# Mutational analysis of a minibinder against ExoI

The target is the succinoglycan biosynthesis protein ExoI from Rhodobacterales, possibly a single domain of it, and the binder is an 89-residue minibinder.

Target sequence: MKRILTAASFILATTALAGGTYVRDADTIVVDGTPVRLNGVDAPELGTRSGRNAKRWMVNYLRGKTVTCDLNGERTYDRWVGVCYADGQDVGAAVIAAGHALDCPRYSGGRYRKLETAAAKSRLKRAGYCR

Starting binder: VAERIVEYRMTPDRRGNLSIRGRFSNGRQRLMVIPRRGGPSAAYYRAVLRDPRDRRELMEIVRRAESNEELERLVREFLARRRRRARRQ

The predicted pose of the binder on its target:
């Protein structure tokens, strides 16, 4: 396969001035213009203080790091479901270990359960769809 | 790895980041963004992307890597080898 054959793809990467990584919220990051829903991460909504704090943490955490994502082919609205890594560290694991999100076991199979902090479990409410 | 890459793209941006993307025949995708900080310049990436052997080698790394740690390591090793070769002239 040739890089040049996707010339139309180069032209349409306009909204974020092409590539890079930025944070929509603590469970959704945009990687090369693709919104990625972090699989198995239940973060508070942006309209809450906890959600704004979680987003701020994620912005700082990702700054200057190489980000890779494996997208499993599932979509949810405008987002692709995936697992991302920053300098080799699982981003979902990091945000949960930092106390800014909870594991979502319906989708993670419990992958992040042991990383949840006591403070986050007492402060945050797990979404009903995560059970 | 049995899956084929059916679409592959590498795109340097104006800030000097390099984006690498591969889409596989089974609908999986692999994305990678290398920030300019601590990495090669945009001019270097453009030179790599003009060389069909380098493009092919990077595509194969994206296809065959078995983890994200391996992907990042292999890409970094490739860029380092290419940089040594770039001292050619």
């Amino acid at each position: 396969m040739k890089r040049i054959l996707t010339a139309a793809s180069f032209i349409l990467a306009t909204t974020a001035l092409a590539g890079g990584t930025y944070v929509r919220d603590a469970d959704t990051i945009v990687v090369d213009g693709t919104p990625v829903r972090l699989n198995g991460v239940d973060a508070p909504e942006l309209g809450t203080r906890s959600g704004r704090n979680a987003k701020r943490w994620m912005v700082n955490y990702l700054r200057g790091k190489t980000v890779t994502c494996d997208l499993n082919g599932e979509r949810t609205y405008d987002r692709w479901v995936g697992v991302c890594y920053a300098d080799g560290q699982d981003v979902g694991a990091a945000v949960i270990a930092a106390g800014h999100a909870l594991d979502c076991p319906r989708y993670s199979g419990g992958r992040y359960r042991k990383l949840e902090t006591a403070a986050a479990k007492s402060r945050l409410k797990r979404a009903g769809y995560c059970r | 790895v049995a899956e084929r890459i059916v679409e592959y793209r590498m795109t340097p941006d104006r800030r000097g980041n390099l984006s690498i993307r591969g889409r596989f025949s089974n609908g999986r995708q692999r994305l990678m963004v290398i920030p300019r900080r601590g990495g090669p310049s945009a001019a270097y990436y453009r030179a790599v992307l003009r060389d069909p052997r380098d493009r092919r080698e990077l595509m194969e790394i994206v296809r065959r890597a078995e983890s994200n740690e391996e992907l990042e390591r292999l890409v970094r090793e490739f860029l380092a080898r290419r940089r040594r070769r770039a001292r050619r002239q």

The site centres on the exposed edge of a target β-strand. The binder's third strand runs antiparallel to it, with binder Q29, L31 and V33 forming backbone hydrogen bonds to target L71, C69 and V67. On one side of this pairing, binder R9, S19 and R21 gather around target D32. On the other, N68 and E72 of the binder's third helix lie over target T66, T68, Y85 and D87.

All structures here are computed, and every effect on binding is a judgement of the modelled interface rather than a measurement. Each step makes one mutation in the reference, the best design up to that point, and compares the two.

## Step 1: L71H

L71H, in the binder's third helix, leaves predicted affinity about the same. The leucine only grazes target T68, and the more polar histidine finds no stable partner. Nearby, binder N68 gives up its packing on target T68 and its hydrogen bond to target D70, resting against D70 instead, while binder E72 leaves target T66. These helix contacts seem able to rearrange at little cost. The reference is unchanged.

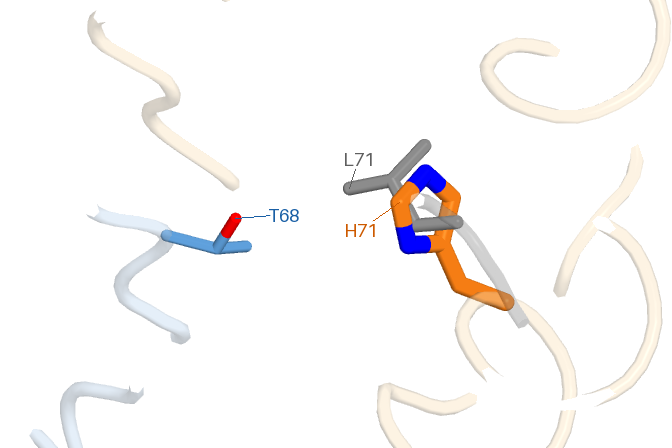
Close-up of L71H, with the old side chain in gray, the new one in orange and target T68 in blue. The close-ups each come from a single predicted structure, whose polar contacts are dashed; the text follows the consensus of the predictions, so the two can differ.

## Step 2: I34N

With I34N, in the third strand, the design ranks far lower and is dropped. The isoleucine makes only marginal contact with target T66, yet the variant cannot be placed on the target with confidence. Lost contact alone hardly explains this. Isoleucine favors β-structure much more than asparagine does, so it may support the binder's own fold at the end of the pairing strand.

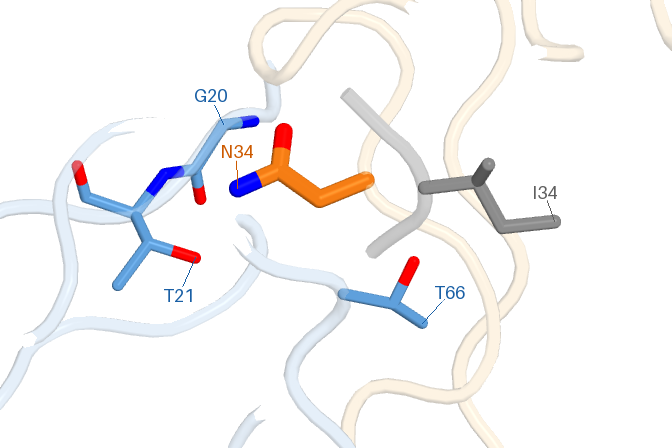
I34N laid onto the earlier design's pose, with target G20, T21 and T66.

## Step 3: Y8D

Y8D ranks level with the reference and is not adopted. Neither tyrosine nor aspartate at this first-strand position holds a contact with the target. The pose shifts, but exchanging an aromatic ring for a negative charge has no evident consequence for predicted binding.

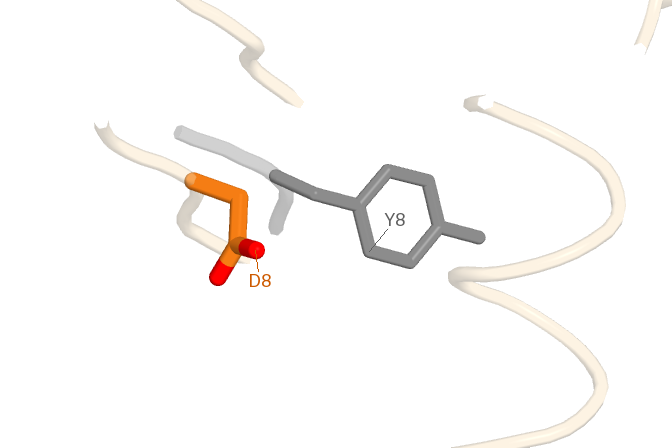
Close-up of Y8D, with no target residue near enough to be drawn.

## Step 4: L71Y

Predicted affinity holds steady with L71Y. The larger tyrosine loses the leucine's faint contact with target T68 and establishes none of its own. Together with the histidine result, this suggests that binder position 71 contributes little to the interface, and the leucine stays.

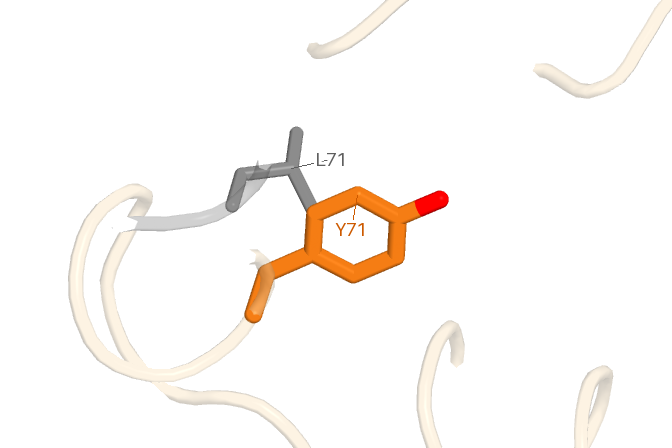
L71Y with the old binder laid onto the new pose and no target residue near enough to be drawn.

## Step 5: Q29Y

Q29Y, near the start of the third strand, ranks lower than the reference. The tyrosine preserves the glutamine's backbone pairing and packing with target L71 and also reaches target W80, while binder E72 gains a hydrogen bond to target T66. An aromatic ring might seem well matched to leucine and tryptophan, and the contacts do not account for the loss. The mutation is set aside.

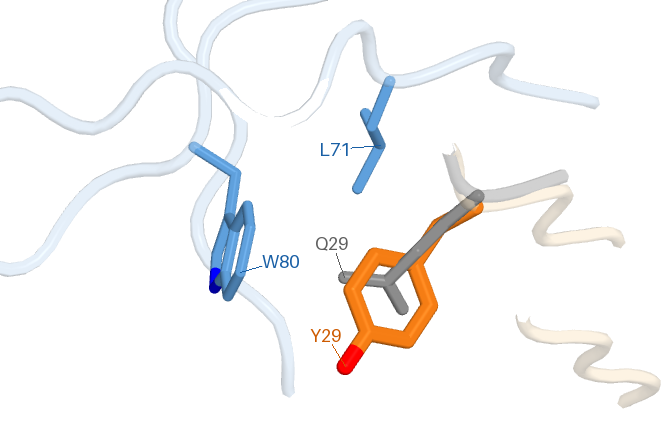
Close-up of Q29Y with target L71 and W80.

## Step 6: M32H

Predicted affinity falls with M32H, in the middle of the third strand. The methionine lies against target T66, whereas the histidine turns to target T68, packing on it and forming a hydrogen bond. A flexible, nonpolar chain may cover this threonine surface better than a rigid polar ring, whose hydrogen bond must compete with water. Methionine is retained.

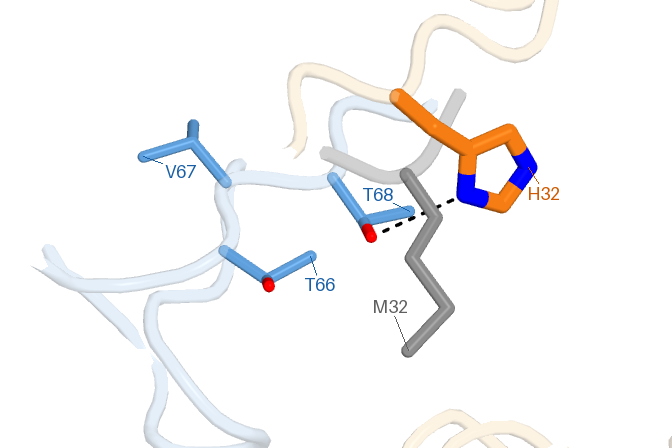
Close-up of M32H with target T66, V67 and T68.

## Step 7: V33T

V33T lowers the ranking and is discarded. The valine, in the third strand, packs against target G20, V31 and D32. Threonine keeps the backbone pairing with target V67 and the contact with G20, but exchanges the packing on V31 and D32 for a hydrogen bond to target T21. Because the side chains are nearly the same shape, the likely cause is polarity: a hydroxyl now occupies a spot better suited to a methyl group.

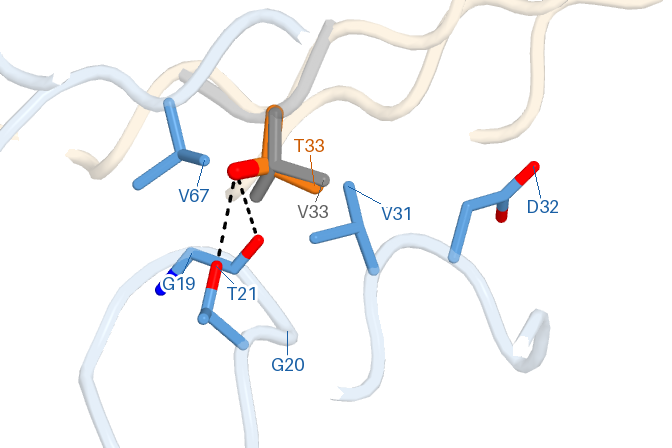
Close-up of V33T with target G19, G20, T21, V31, D32 and V67.

## Step 8: I5T

I5T makes no appreciable difference to the ranking. The position lies in a loop near the binder's N-terminus, where neither isoleucine nor the smaller, polar threonine engages the target consistently. The reference stands.

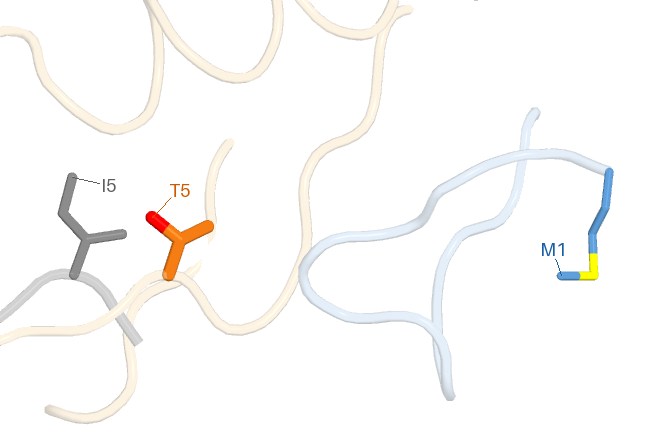
Close-up of I5T with target M1.

## Step 9: I5Y

The design carrying I5Y also ranks about even with the reference. Unlike isoleucine, the tyrosine packs on target R3, and the pose shifts. Binder G39 gains a backbone hydrogen bond to target G64, binder Y45 meets target T66, and binder N68 moves its packing from target T68 to D70. Binder E72 withdraws from target T66 and from the like-charged D87. These gains and losses may offset one another, and the mutation is not kept.

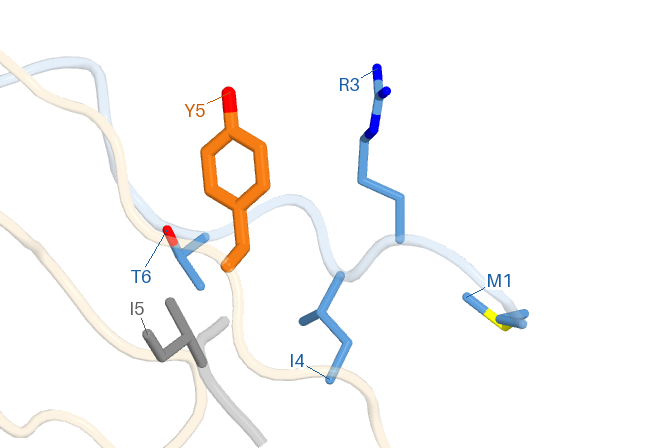
Close-up of I5Y with target M1, R3, I4 and T6.

## Step 10: Q29R

Q29R causes predicted affinity to fall, so the glutamine remains. Like tyrosine, arginine maintains the backbone pairing and packing with target L71 and adds contact with target W80, this time with a shift in pose. Reaching W80 is evidently not sufficient. Both replacements are long and end in polar groups, which may fit poorly against this hydrophobic patch.

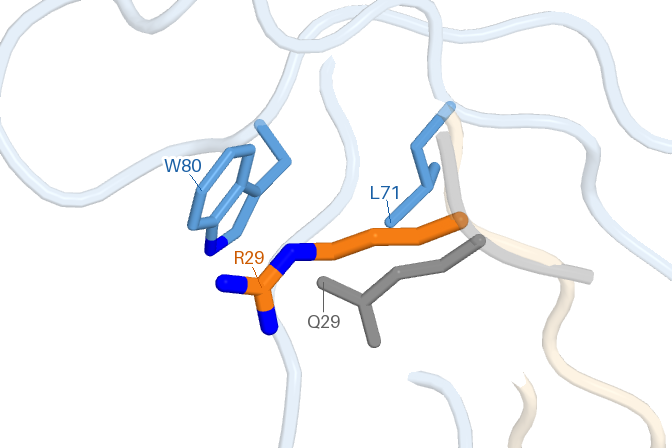
Close-up of Q29R with target L71 and W80.

## Step 11: Y8N

Y8N has no clear effect on predicted affinity and is left behind. Asparagine, like tyrosine and aspartate, makes no lasting target contact from this position. Elsewhere, target D70 loses both its salt bridge with binder R30 and its hydrogen bond with binder N68. That the ranking survives suggests these polar links are not decisive.

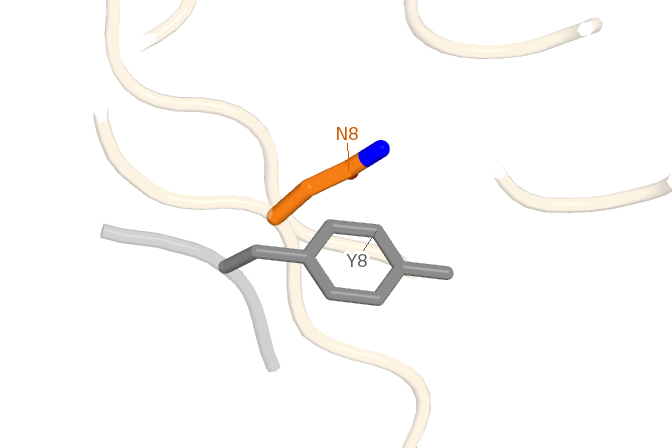
Close-up of Y8N, with no target residue near enough to be drawn.

## Step 12: E69D

With E69D, in the third helix, the ranking is essentially unchanged. Glutamate and aspartate both just brush target G88. Shortening the side chain preserves its charge and alters little at this rim of the interface, so the reference is not replaced.

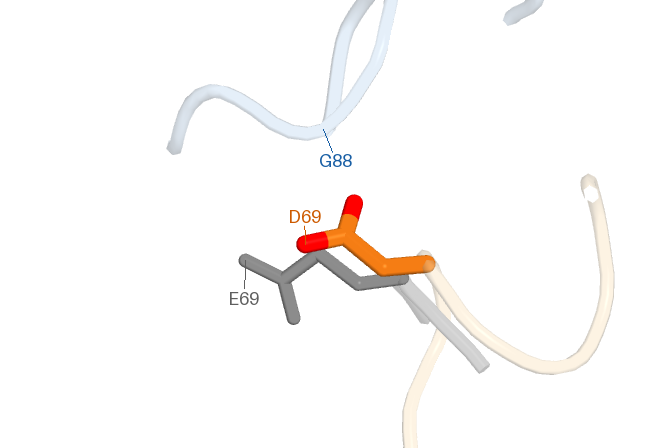
Close-up of E69D with target G88.

## Step 13: S19N

Predicted affinity rises with S19N, in the second strand. The serine packs against target D32 and hydrogen-bonds to it. Asparagine gives up that bond but keeps the packing, extends to target G19 and forms a hydrogen bond with the backbone of target G20. Glycines leave their backbone accessible, and the longer amide probably exploits this while binder R9 and R21 are available to pair with D32. The variant becomes the new reference.

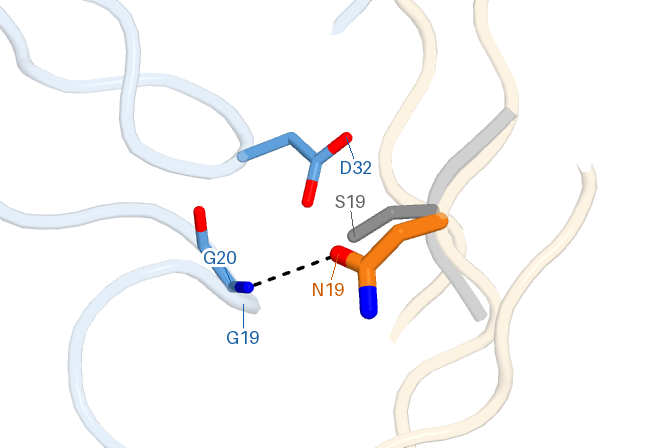
Close-up of S19N with target G19, G20 and D32.

## Step 14: M32H

M32H, now made in the reference containing S19N, again ranks lower. As before, packing on target T66 is replaced by packing and a hydrogen bond at target T68. The pose also shifts. Binder N68 trades its hydrogen bond to target D70 and its packing on target Y85 for contact with T66 and a bond to the Y85 backbone, and binder E72 hydrogen-bonds to T66 instead of packing on it. The repeated result supports a preference for methionine, which stays.

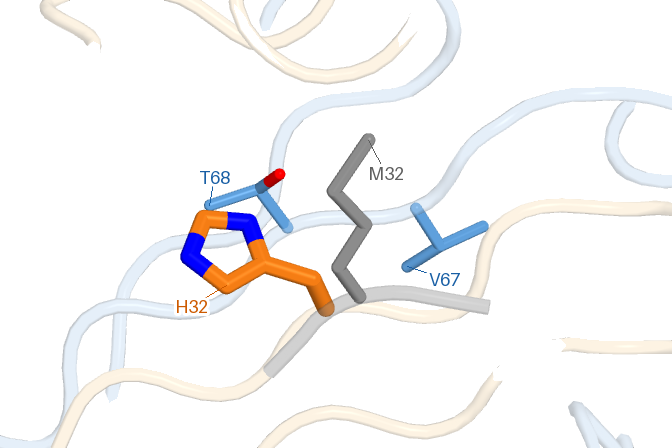
M32H with the old binder laid onto the new pose, showing target V67 and T68.

## Step 15: P35E

A large fall in predicted affinity follows P35E, in the loop just after the third strand. The proline rests on target G64, K65 and T66. Glutamate still touches G64 and K65, but it loses T66 and forms no salt bridge with the lysine, and the pose shifts. Proline's ring probably both fits this surface and restrains the backbone as it leaves the strand, which a flexible, charged residue cannot do. The mutation is rejected.

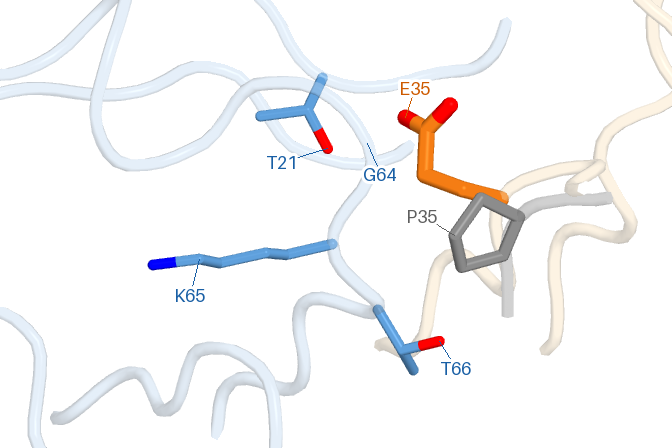
Close-up of P35E with target T21, G64, K65 and T66.

## Step 16: T11R

T11R, in the first strand, ranks higher and joins S19N in the reference. Neither threonine nor arginine has a persistent target contact, so the contacts leave the gain unexplained. Added positive charge on the sheet facing target D32 could help at a distance, as could an effect on the binder's own structure, but both ideas are conjecture.

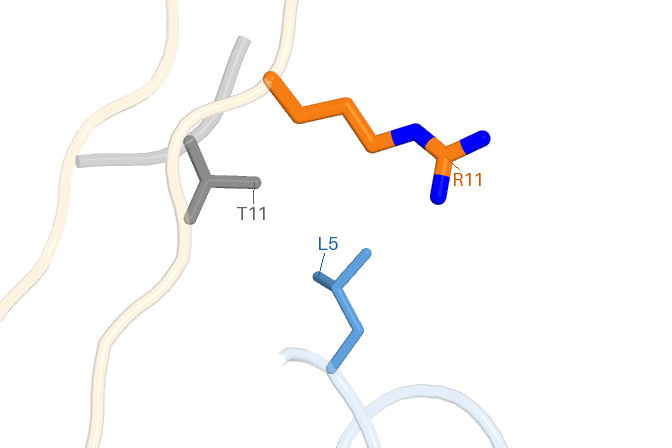
Close-up of T11R with target L5.

## Step 17: Q29I

Predicted affinity rises when Q29I is introduced. Isoleucine retains the glutamine's backbone pairing and packing with target L71 and adds packing on target W80. Tyrosine and arginine reach the same residues yet rank lower, although they are compared on an earlier reference. The difference plausibly lies in the side chain itself: isoleucine is compact, wholly nonpolar and β-branched, suiting both the patch and the strand. It is carried forward with S19N and T11R.

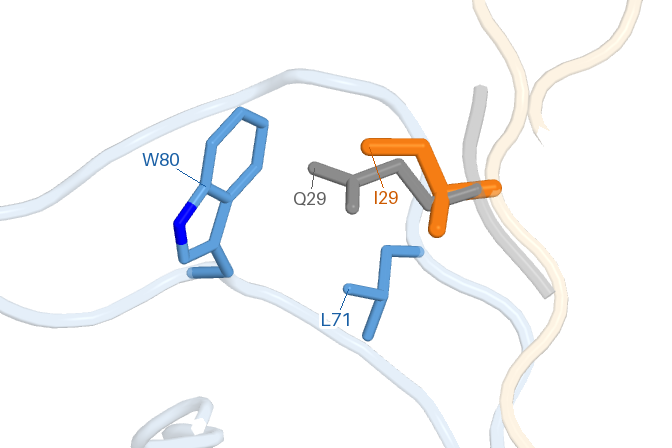
Close-up of Q29I with target L71 and W80.

## Step 18: R9I

R9I ranks far below the reference and is not retained. The arginine, in the first strand, forms a salt bridge with target D32, whereas isoleucine has no stable contact with the target. Binder L71 also loses its packing on target T68, but the earlier steps suggest that this matters little. The broken salt bridge is the likelier cause, and binder R21 apparently cannot compensate for it.

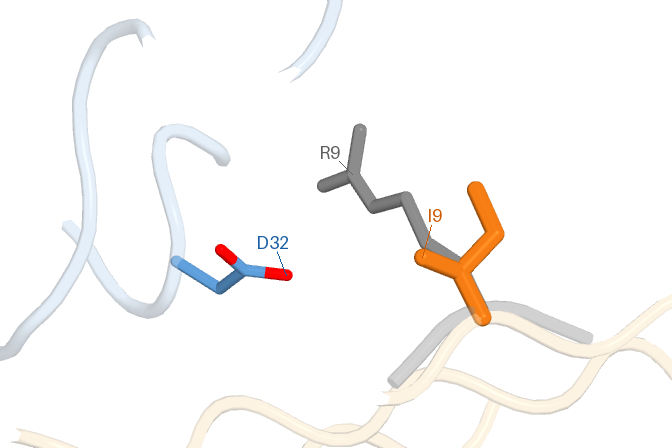
Close-up of R9I with target D32.

## The final design

The best design combines T11R, S19N and Q29I. It ranks far higher than the starting binder, and its interface is predicted with confidence.

Final binder: VAERIVEYRMRPDRRGNLNIRGRFSNGRIRLMVIPRRGGPSAAYYRAVLRDPRDRRELMEIVRRAESNEELERLVREFLARRRRRARRQ

The original strand pairing persists, now with N19 against the target's glycine loop and I29 on target L71 and W80. Binder D13 also contacts target G19 and G20, and binder R28 forms a salt bridge with target D70, although neither addition can be assigned to a particular mutation.

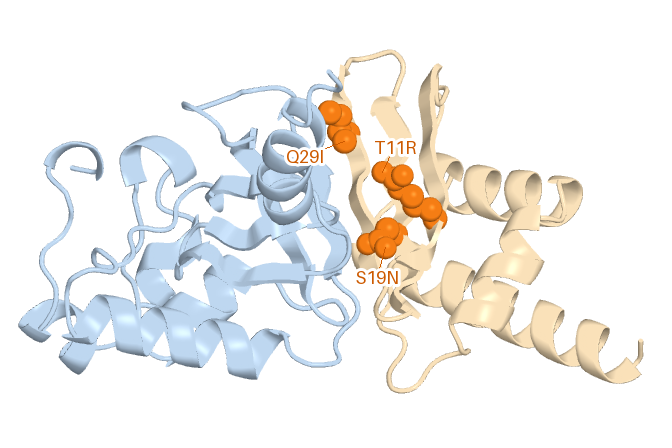
The whole final complex, with the target in pale blue, the binder in pale orange and the side chains that differ from the start as orange spheres.

## What the predictions favor

The predictions favor a binder strand paired with target V67, C69 and L71 and carrying mostly nonpolar side chains. These are a compact isoleucine at binder position 29 against target L71 and W80, methionine at 32 over target T66, and valine at 33 beside target G20. Binder L31, though never varied, packs between them on target V31, T34 and L71. Isoleucine at 34 and proline at 35 appear important for holding the end of this strand.

Around target D32, the preferred chemistry is polar. Arginine at binder position 9 supplies a salt bridge alongside the untested R21, and asparagine at 19 reaches the backbone of target G20. Arginine is also favored at 11, for reasons that remain unclear. Binder positions 5, 8, 69 and 71 tolerate the mutations tried but gain nothing from them.

The changes to avoid are removal of the charge at binder position 9, long polar-ended side chains at 29, and polar or charged replacements from 32 through 35. In these models, a new hydrogen bond along the pairing strand does not make up for the nonpolar packing it displaces.